# Nanobody edits against an acetolactate synthase small subunit

The target is the small subunit of acetolactate synthase from Methanosphaera sp., or possibly one domain of it. The site is a mostly helical surface that mixes nonpolar and aromatic side chains with charged ones.

Target sequence: KLIEVIKVREMKPEQTIRRQLALLKIHAPTEQDKSEIIQYTNIFRGHVIDVTPKTITIEITGNPDKINALMDLLRPYGIKETAKTGITALTRGQKTL

Starting nanobody: QVQLQESGGGLVQPGGSLRLSCAASGLTSSYHMMGWFRQAPGKEREFVAMIFRFVDHTDYADSVKGRFTISRDNGKNTVYLQMDSLKPEDTAVYYCAAARFLSLSRRGGGNPASWGQGTQVTVSS

The predicted pose of the binder on its target:
Amino acid sequence: KLIEVIKVREMKPEQTIRRQLALLKIHAPTEQDKSEIIQYTNIFRGHVIDVTPKTITIEITGNPDKINALMDLLRPYGIKETAKTGITALTRGQKTL
Amino acid sequence: QVQLQESGGGLVQPGGSLRLSCAASGLTSSYHMMGWFRQAPGKEREFVAMIFRFVDHTDYADSVKGRFTISRDNGKNTVYLQMDSLKPEDTAVYYCAAARFLSLSRRGGGNPASWGQGTQVTVSS
Repeated sequence: KLIEVIKVREMKPEQTIRRQLALLKIHAPTEQDKSEIIQYTNIFRGHVIDVTPKTITIEITGNPDKINALMDLLRPYGIKETAKTGITALTRGQKTL
Repeated sequence: QVQLQESGGGLVQPGGSLRLSCAASGLTSSYHMMGWFRQAPGKEREFVAMIFRFVDHTDYADSVKGRFTISRDNGKNTVYLQMDSLKPEDTAVYYCAAARFLSLSRRGGGNPASWGQGTQVTVSS
């Protein structure tokens, strides 16, 4: 399967919009754990995707720093599974490559 | 080492405004929150406002909602507290704080906060 490449250039982070999607499955065996994880998810403007008796799965999008910050905050609960896309980027403003 | 330095305090008349600044150095990405607390003479230190560093989320004590605004600079580790419609009851030493977790985190143990030395705000006619 080939993706046709039209134009590629290395971009510096400060000149780009960078986005990434992550799905995080978090150990959450108690209602208090679930409540705390939901609070962080809402603060980071993520979405709860799935809830089981012992887990919550969330979706978060944003730049890598935002996603890494949320993962750091959730790490004490236990992150059971993680799936992330690669980083998608475009230049900021009207300028094009 | 995290160091927090407050500035912008002073004497102001009731109804006036002040803008406090807090410059942080040594602040790693694991510090997710910055905020302001205050302590009046003979009283316990109380929460005023807080802001997350990596997302646009703020929270305020009920006593200051609508009058105070917390903000941060883009790409710098400086937070500001704009204080409008000041009252004599706002007189206190204002402390800047930085924290890894919400102040009531059960997973991180105690309150892992760093504090500045404080700046005096006096509201008097």

Numbering runs sequentially along each chain and follows no antibody scheme. All structures and binding effects here are computed rather than measured, so they may be mistaken. Each candidate is made from the current lead, initially the starting nanobody, and compared with it.

## Contacts across the three CDRs

The first candidate is V55S+L102P. Binder Val55, in CDR2, rests against target Phe44 and Lys66, while Leu102, in CDR3, meets target Tyr40. The calculation disfavors the pair, and no reliable binding pose emerges. Serine offers Phe44 less nonpolar surface and proline restricts the backbone, so either could be responsible.

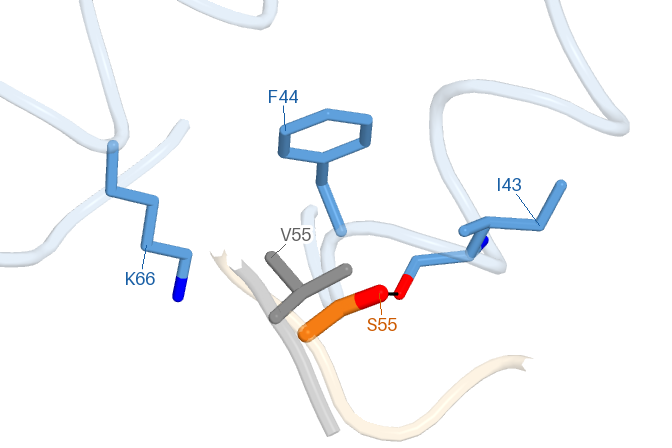
V55S near target Ile43, Phe44 and Lys66, with the old side chain in gray, the new one in orange and target residues in blue. These views use one predicted model apiece and draw its polar contacts as dashes; some don't hold up in repeat predictions, and the text doesn't count them.

Next comes H32K+F54I. Binder His32, in CDR1, lies against target Ala69, Asp72 and Leu73 and hydrogen-bonds to Asp72. Phe54, in CDR2, also covers Ala69. The predicted effect is negative, with the binder's placement left uncertain. Lysine could in principle pair with Asp72, but the edits remove both flat rings around Ala69, which may matter more.

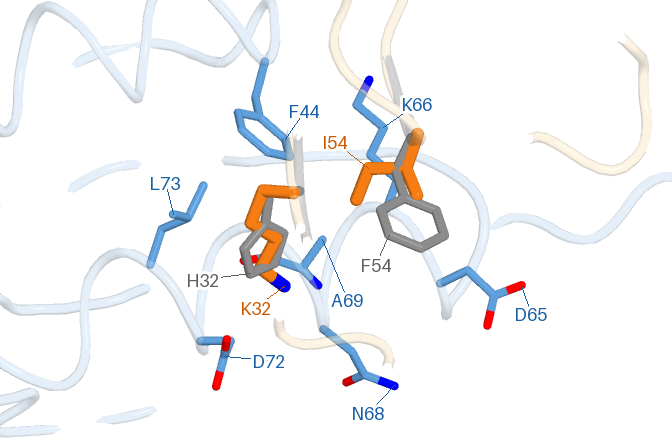
H32K+F54I overlaid on the earlier pose, with target residues including Ala69, Asp72 and Leu73.

R107S shortens a CDR3 arginine that forms a salt bridge with target Asp33 and leans on target Pro76 and Tyr77. This edit is expected to hurt, and the model cannot settle on a pose. Serine has neither the charge nor the reach of arginine, which probably explains the loss.

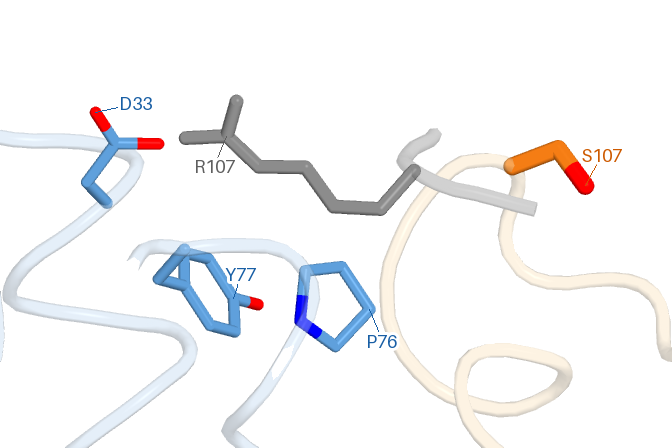
R107S overlaid on the earlier pose, beside target Asp33, Pro76 and Tyr77.

V55T+R107Y revisits the valine beside target Phe44 and Lys66 and the arginine paired with target Asp33. The candidate is predicted to bind more weakly and has no dependable pose. Threonine keeps valine's shape but adds polarity, while tyrosine keeps bulk but drops the charge. Both are plausible costs.

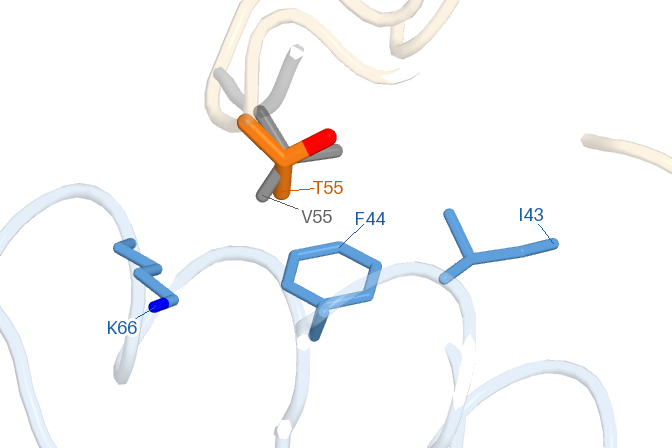
V55T beside target Ile43, Phe44 and Lys66.

H32V+F54T replaces the binder rings around target Ala69, including the histidine bonded to target Asp72. By the model, this version is less likely to bind, and its position is unresolved. Valine cannot make that side-chain hydrogen bond, and threonine covers less surface than phenylalanine, though the effects cannot be separated.

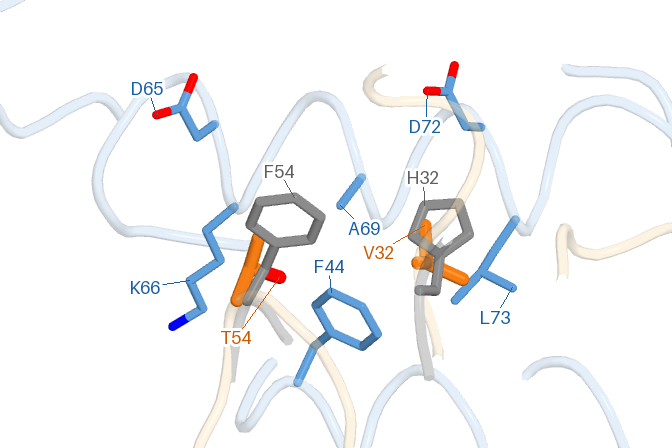
H32V+F54T with target residues including Lys66, Ala69, Asp72 and Leu73.

R106S removes a CDR3 arginine that touches and hydrogen-bonds to target Gln32 and forms a salt bridge with target Glu36. The prediction is essentially unchanged, so the lead stays. Ser106 makes no lasting contact with the target. Salt bridges can be worth little when water competes for both partners, which may be the case here.

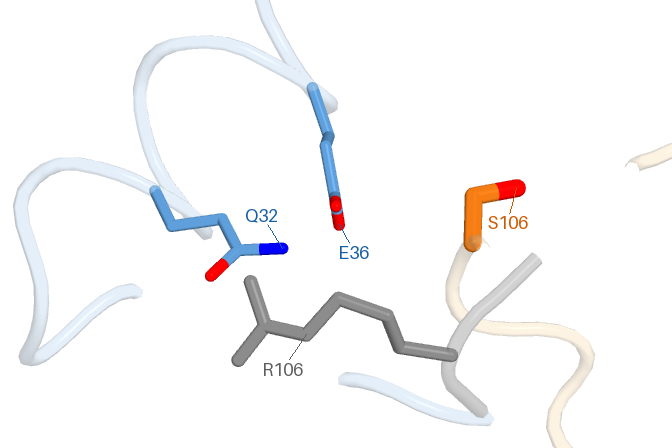
R106S beside target Gln32 and Glu36.

## CDR2 and CDR1 against the helices

F52H+H57I alters the CDR2 residues around target Ile43. Binder Phe52 contacts both Ile43 and Phe44, and binder His57 contacts Ile43. The calculation strongly disfavors this candidate and finds no convincing pose. A polar histidine at 52 probably suits this greasy patch poorly, although the lost ring at 57 may contribute.

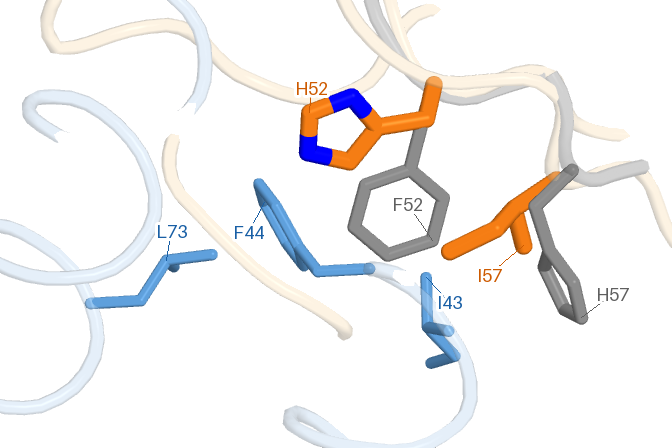
F52H+H57I overlaid on the earlier pose, with target Ile43, Phe44 and Leu73.

H32P changes only the histidine that sits on target Ala69, Asp72 and Leu73. Predicted binding is weaker, and the pose becomes uncertain. Proline cannot donate a hydrogen bond and may distort CDR1. Since the lysine and valine candidates also lose ground, the simplest inference is that histidine's combination of flat shape and hydrogen bonding fits this spot.

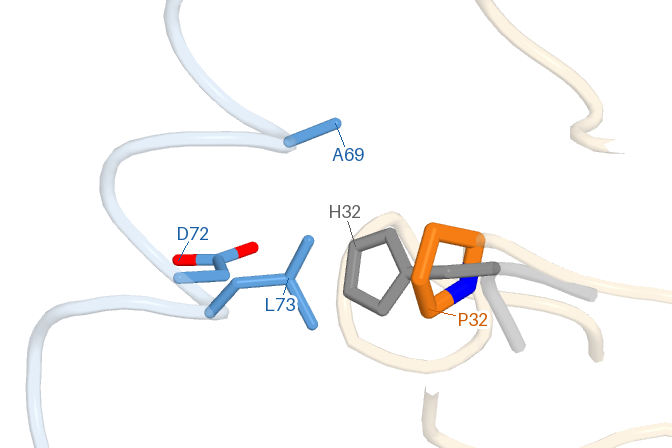
H32P beside target Ala69, Asp72 and Leu73.

## CDR3 and the neighboring CDR1

L102P+S105L edits the leucine against target Tyr40 and a CDR3 serine with no consistent target contact. The predicted effect is positive, and this becomes the current lead. Binder Pro102 still meets Tyr40, and Leu105 now reaches target Gln39. Elsewhere, binder Val55 loses touch with target Lys66, and binder Arg106 lets go of target Gln32.

Leucine may add useful buried surface while proline steadies the loop, but neither edit is tested alone. L102P also appears in the disfavored first candidate, so either V55S is the liability there or proline's effect depends on its neighbors.

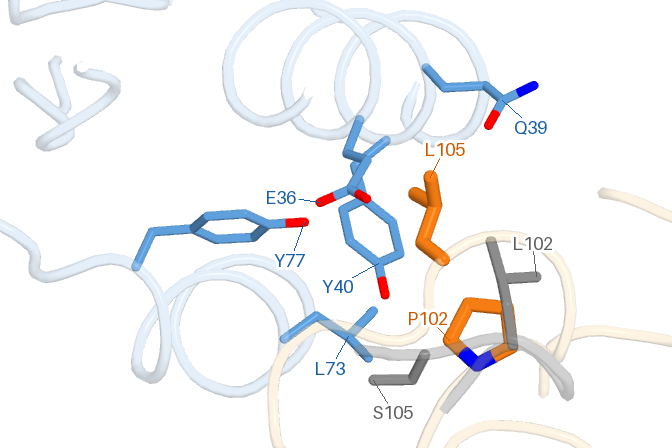
L102P+S105L with target residues including Glu36, Gln39 and Tyr40.

M33I changes a CDR1 methionine that sits next to binder His32 but does not itself engage the target. The calculation favors it, so the lead now carries M33I+L102P+S105L. Ile33 stays off the target too, and contacts do not explain the gain. A stiffer, branched side chain might support the surrounding loops.

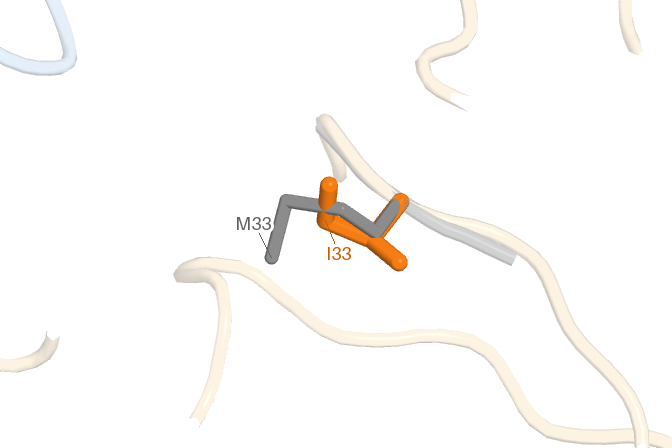
M33I, with no target residue close enough to be drawn.

## CDR2 and CDR3 side chains

F54Y+L105Y puts tyrosines in place of Phe54, which covers target Ala69, and Leu105, which has no persistent target contact in the current lead. The pair is expected to hurt. Binder Tyr54 touches target Asp65 as well as Ala69, Val55 regains target Lys66, and Tyr105 finds no stable partner. Added contacts therefore need not improve a prediction. The cost could come from accommodating a hydroxyl at 54 or a bulkier ring at 105.

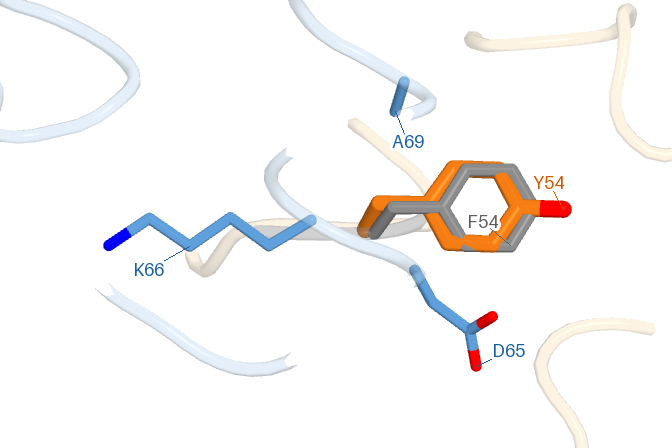
F54Y beside target Asp65, Lys66 and Ala69.

D56P replaces a CDR2 aspartate whose backbone hydrogen-bonds to Arg45, in a target loop. The result is less likely to bind, by the model. Pro56 loses that contact, although binder Val55 again reaches target Lys66. Proline lacks a backbone NH and restricts the turn, so it probably disturbs the geometry the bond needs. It also removes a negative charge near the arginine.

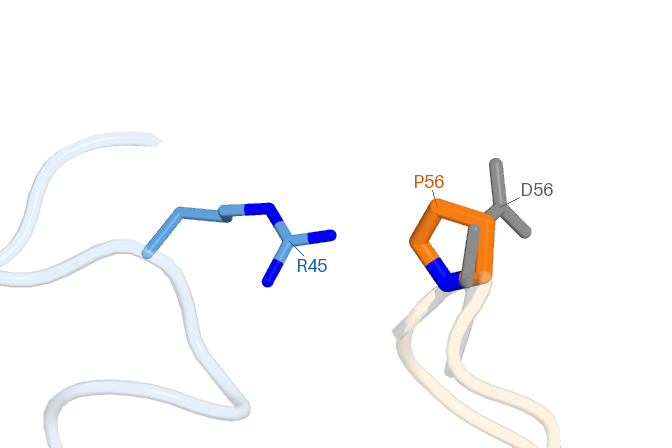
D56P beside target Arg45.

F52M+P102V changes the phenylalanine on target Ile43 and Phe44 together with the proline on target Tyr40. The predicted effect is strongly negative, and no trustworthy pose remains. Both replacements are nonpolar, so hydrophobicity alone seems insufficient. Both candidates that replace Phe52 fall sharply, which points to its large nonpolar ring, although each carries a second edit.

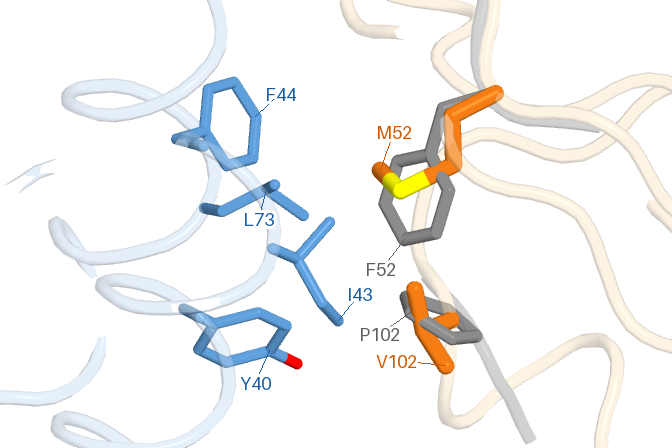
F52M+P102V with target Tyr40, Ile43, Phe44 and Leu73.

L104G strips the side chain from a CDR3 leucine that has no regular contact with the target. The calculation shows no clear preference, and the lead is kept. Gly104 makes no steady contact either, suggesting that this side chain contributes little to the interface.

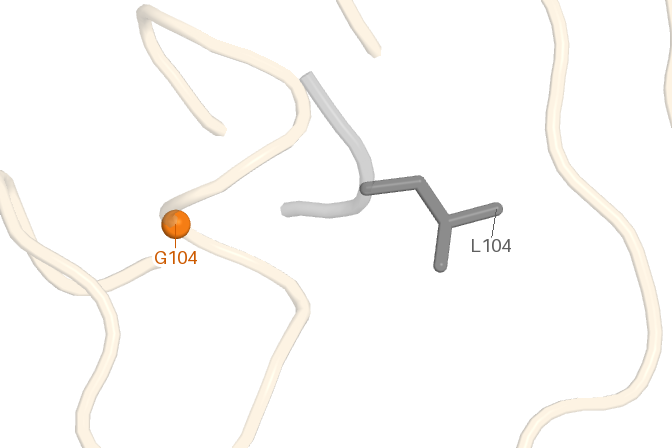
L104G, with the old binder overlaid on the new pose and no target residue near enough to be drawn.

F54Y+V55Q edits adjacent CDR2 residues, which touch target Ala69 and Phe44 respectively. This candidate is predicted to bind much more weakly, and the model cannot place it reliably. F54Y retains a pose when paired with L105Y, so suspicion falls on the long, polar glutamine beside Phe44. That fits the serine and threonine results at 55, though none isolates the position.

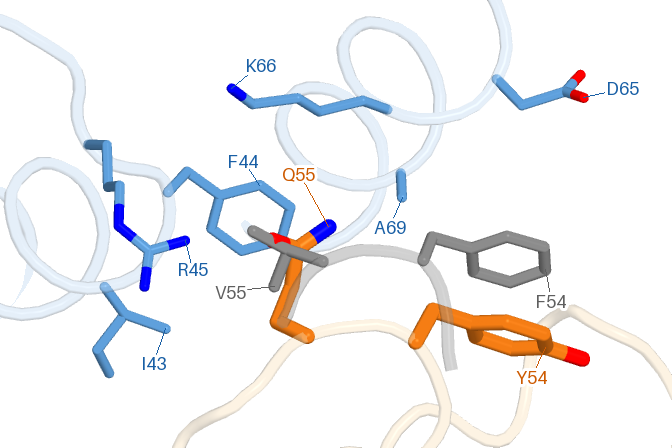
F54Y+V55Q with target residues including Phe44, Asp65, Lys66 and Ala69.

L104G+N111M combines edits at two CDR3 positions, neither of which holds a contact with the target. The candidate is predicted to bind more tightly and becomes the current lead. Gly104 and Met111 make no lasting target contacts either, so any benefit is presumably indirect, perhaps through loop shape. L104G alone is neutral on the same background, which points to N111M, either by itself or together with the glycine.

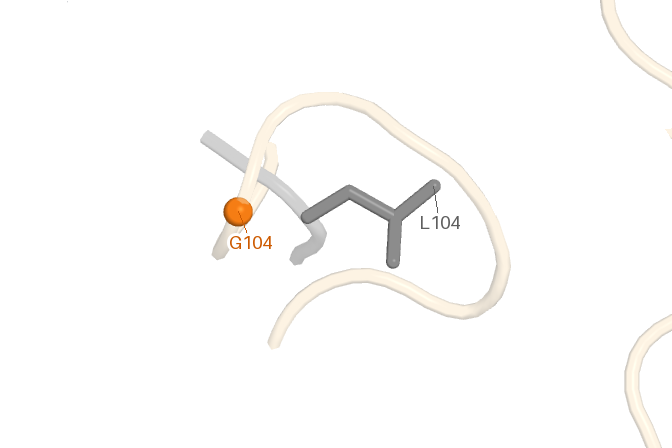
L104G, with no target residue within drawing range.

## The assembled interface

The best design overall is M33I+L102P+L104G+S105L+N111M. The calculation favors it over the starting nanobody by a large margin, though its modelled interface is only moderately confident.

Final nanobody: QVQLQESGGGLVQPGGSLRLSCAASGLTSSYHIMGWFRQAPGKEREFVAMIFRFVDHTDYADSVKGRFTISRDNGKNTVYLQMDSLKPEDTAVYYCAAARFPSGLRRGGGMPASWGQGTQVTVSS

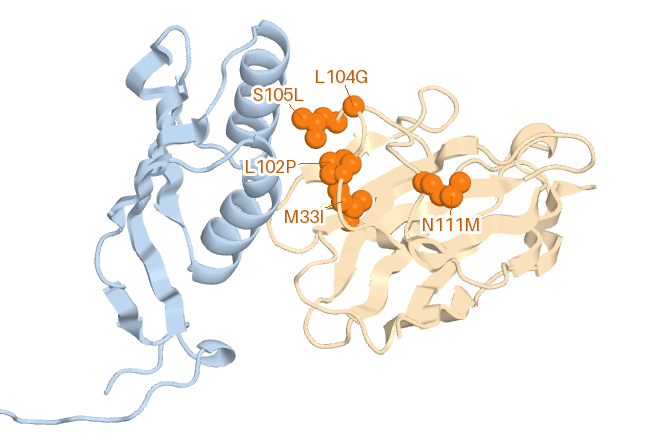
The whole final complex, with the target in pale blue, the binder in pale orange and side chains that differ from the start as orange spheres.

## What this target wants from a binder

The predictions favor keeping the CDR1 and CDR2 contacts intact. Binder position 32 suits histidine, which lies on target Ala69 and Leu73 while bonding to Asp72. Around target Ile43 and Phe44, they favor a nonpolar aromatic ring at 52, a compact hydrophobic residue at 55 and the original histidine at 57. Binder Phe54 covers target Asp65 and Ala69, and the backbone of Asp56 bonds to target Arg45. Support for positions 52, 54, 55 and 57 comes only from paired edits.

CDR3 supplies mainly nonpolar contacts in the final model, with Phe101 on target Leu73 and Pro76, Pro102 on Tyr40, and Leu105 on Gln39 and Tyr40. Arg106 looks dispensable. Arg107 matters in the starting design and is worth retaining, although its contacts are absent from the final interface. Off the contact surface, the predictions also favor Ile33, and Met111 alongside Gly104.

The edits to avoid, by these calculations, are proline at 32 or 56, polar residues at 55, and replacement of the rings at 32, 52 and 54.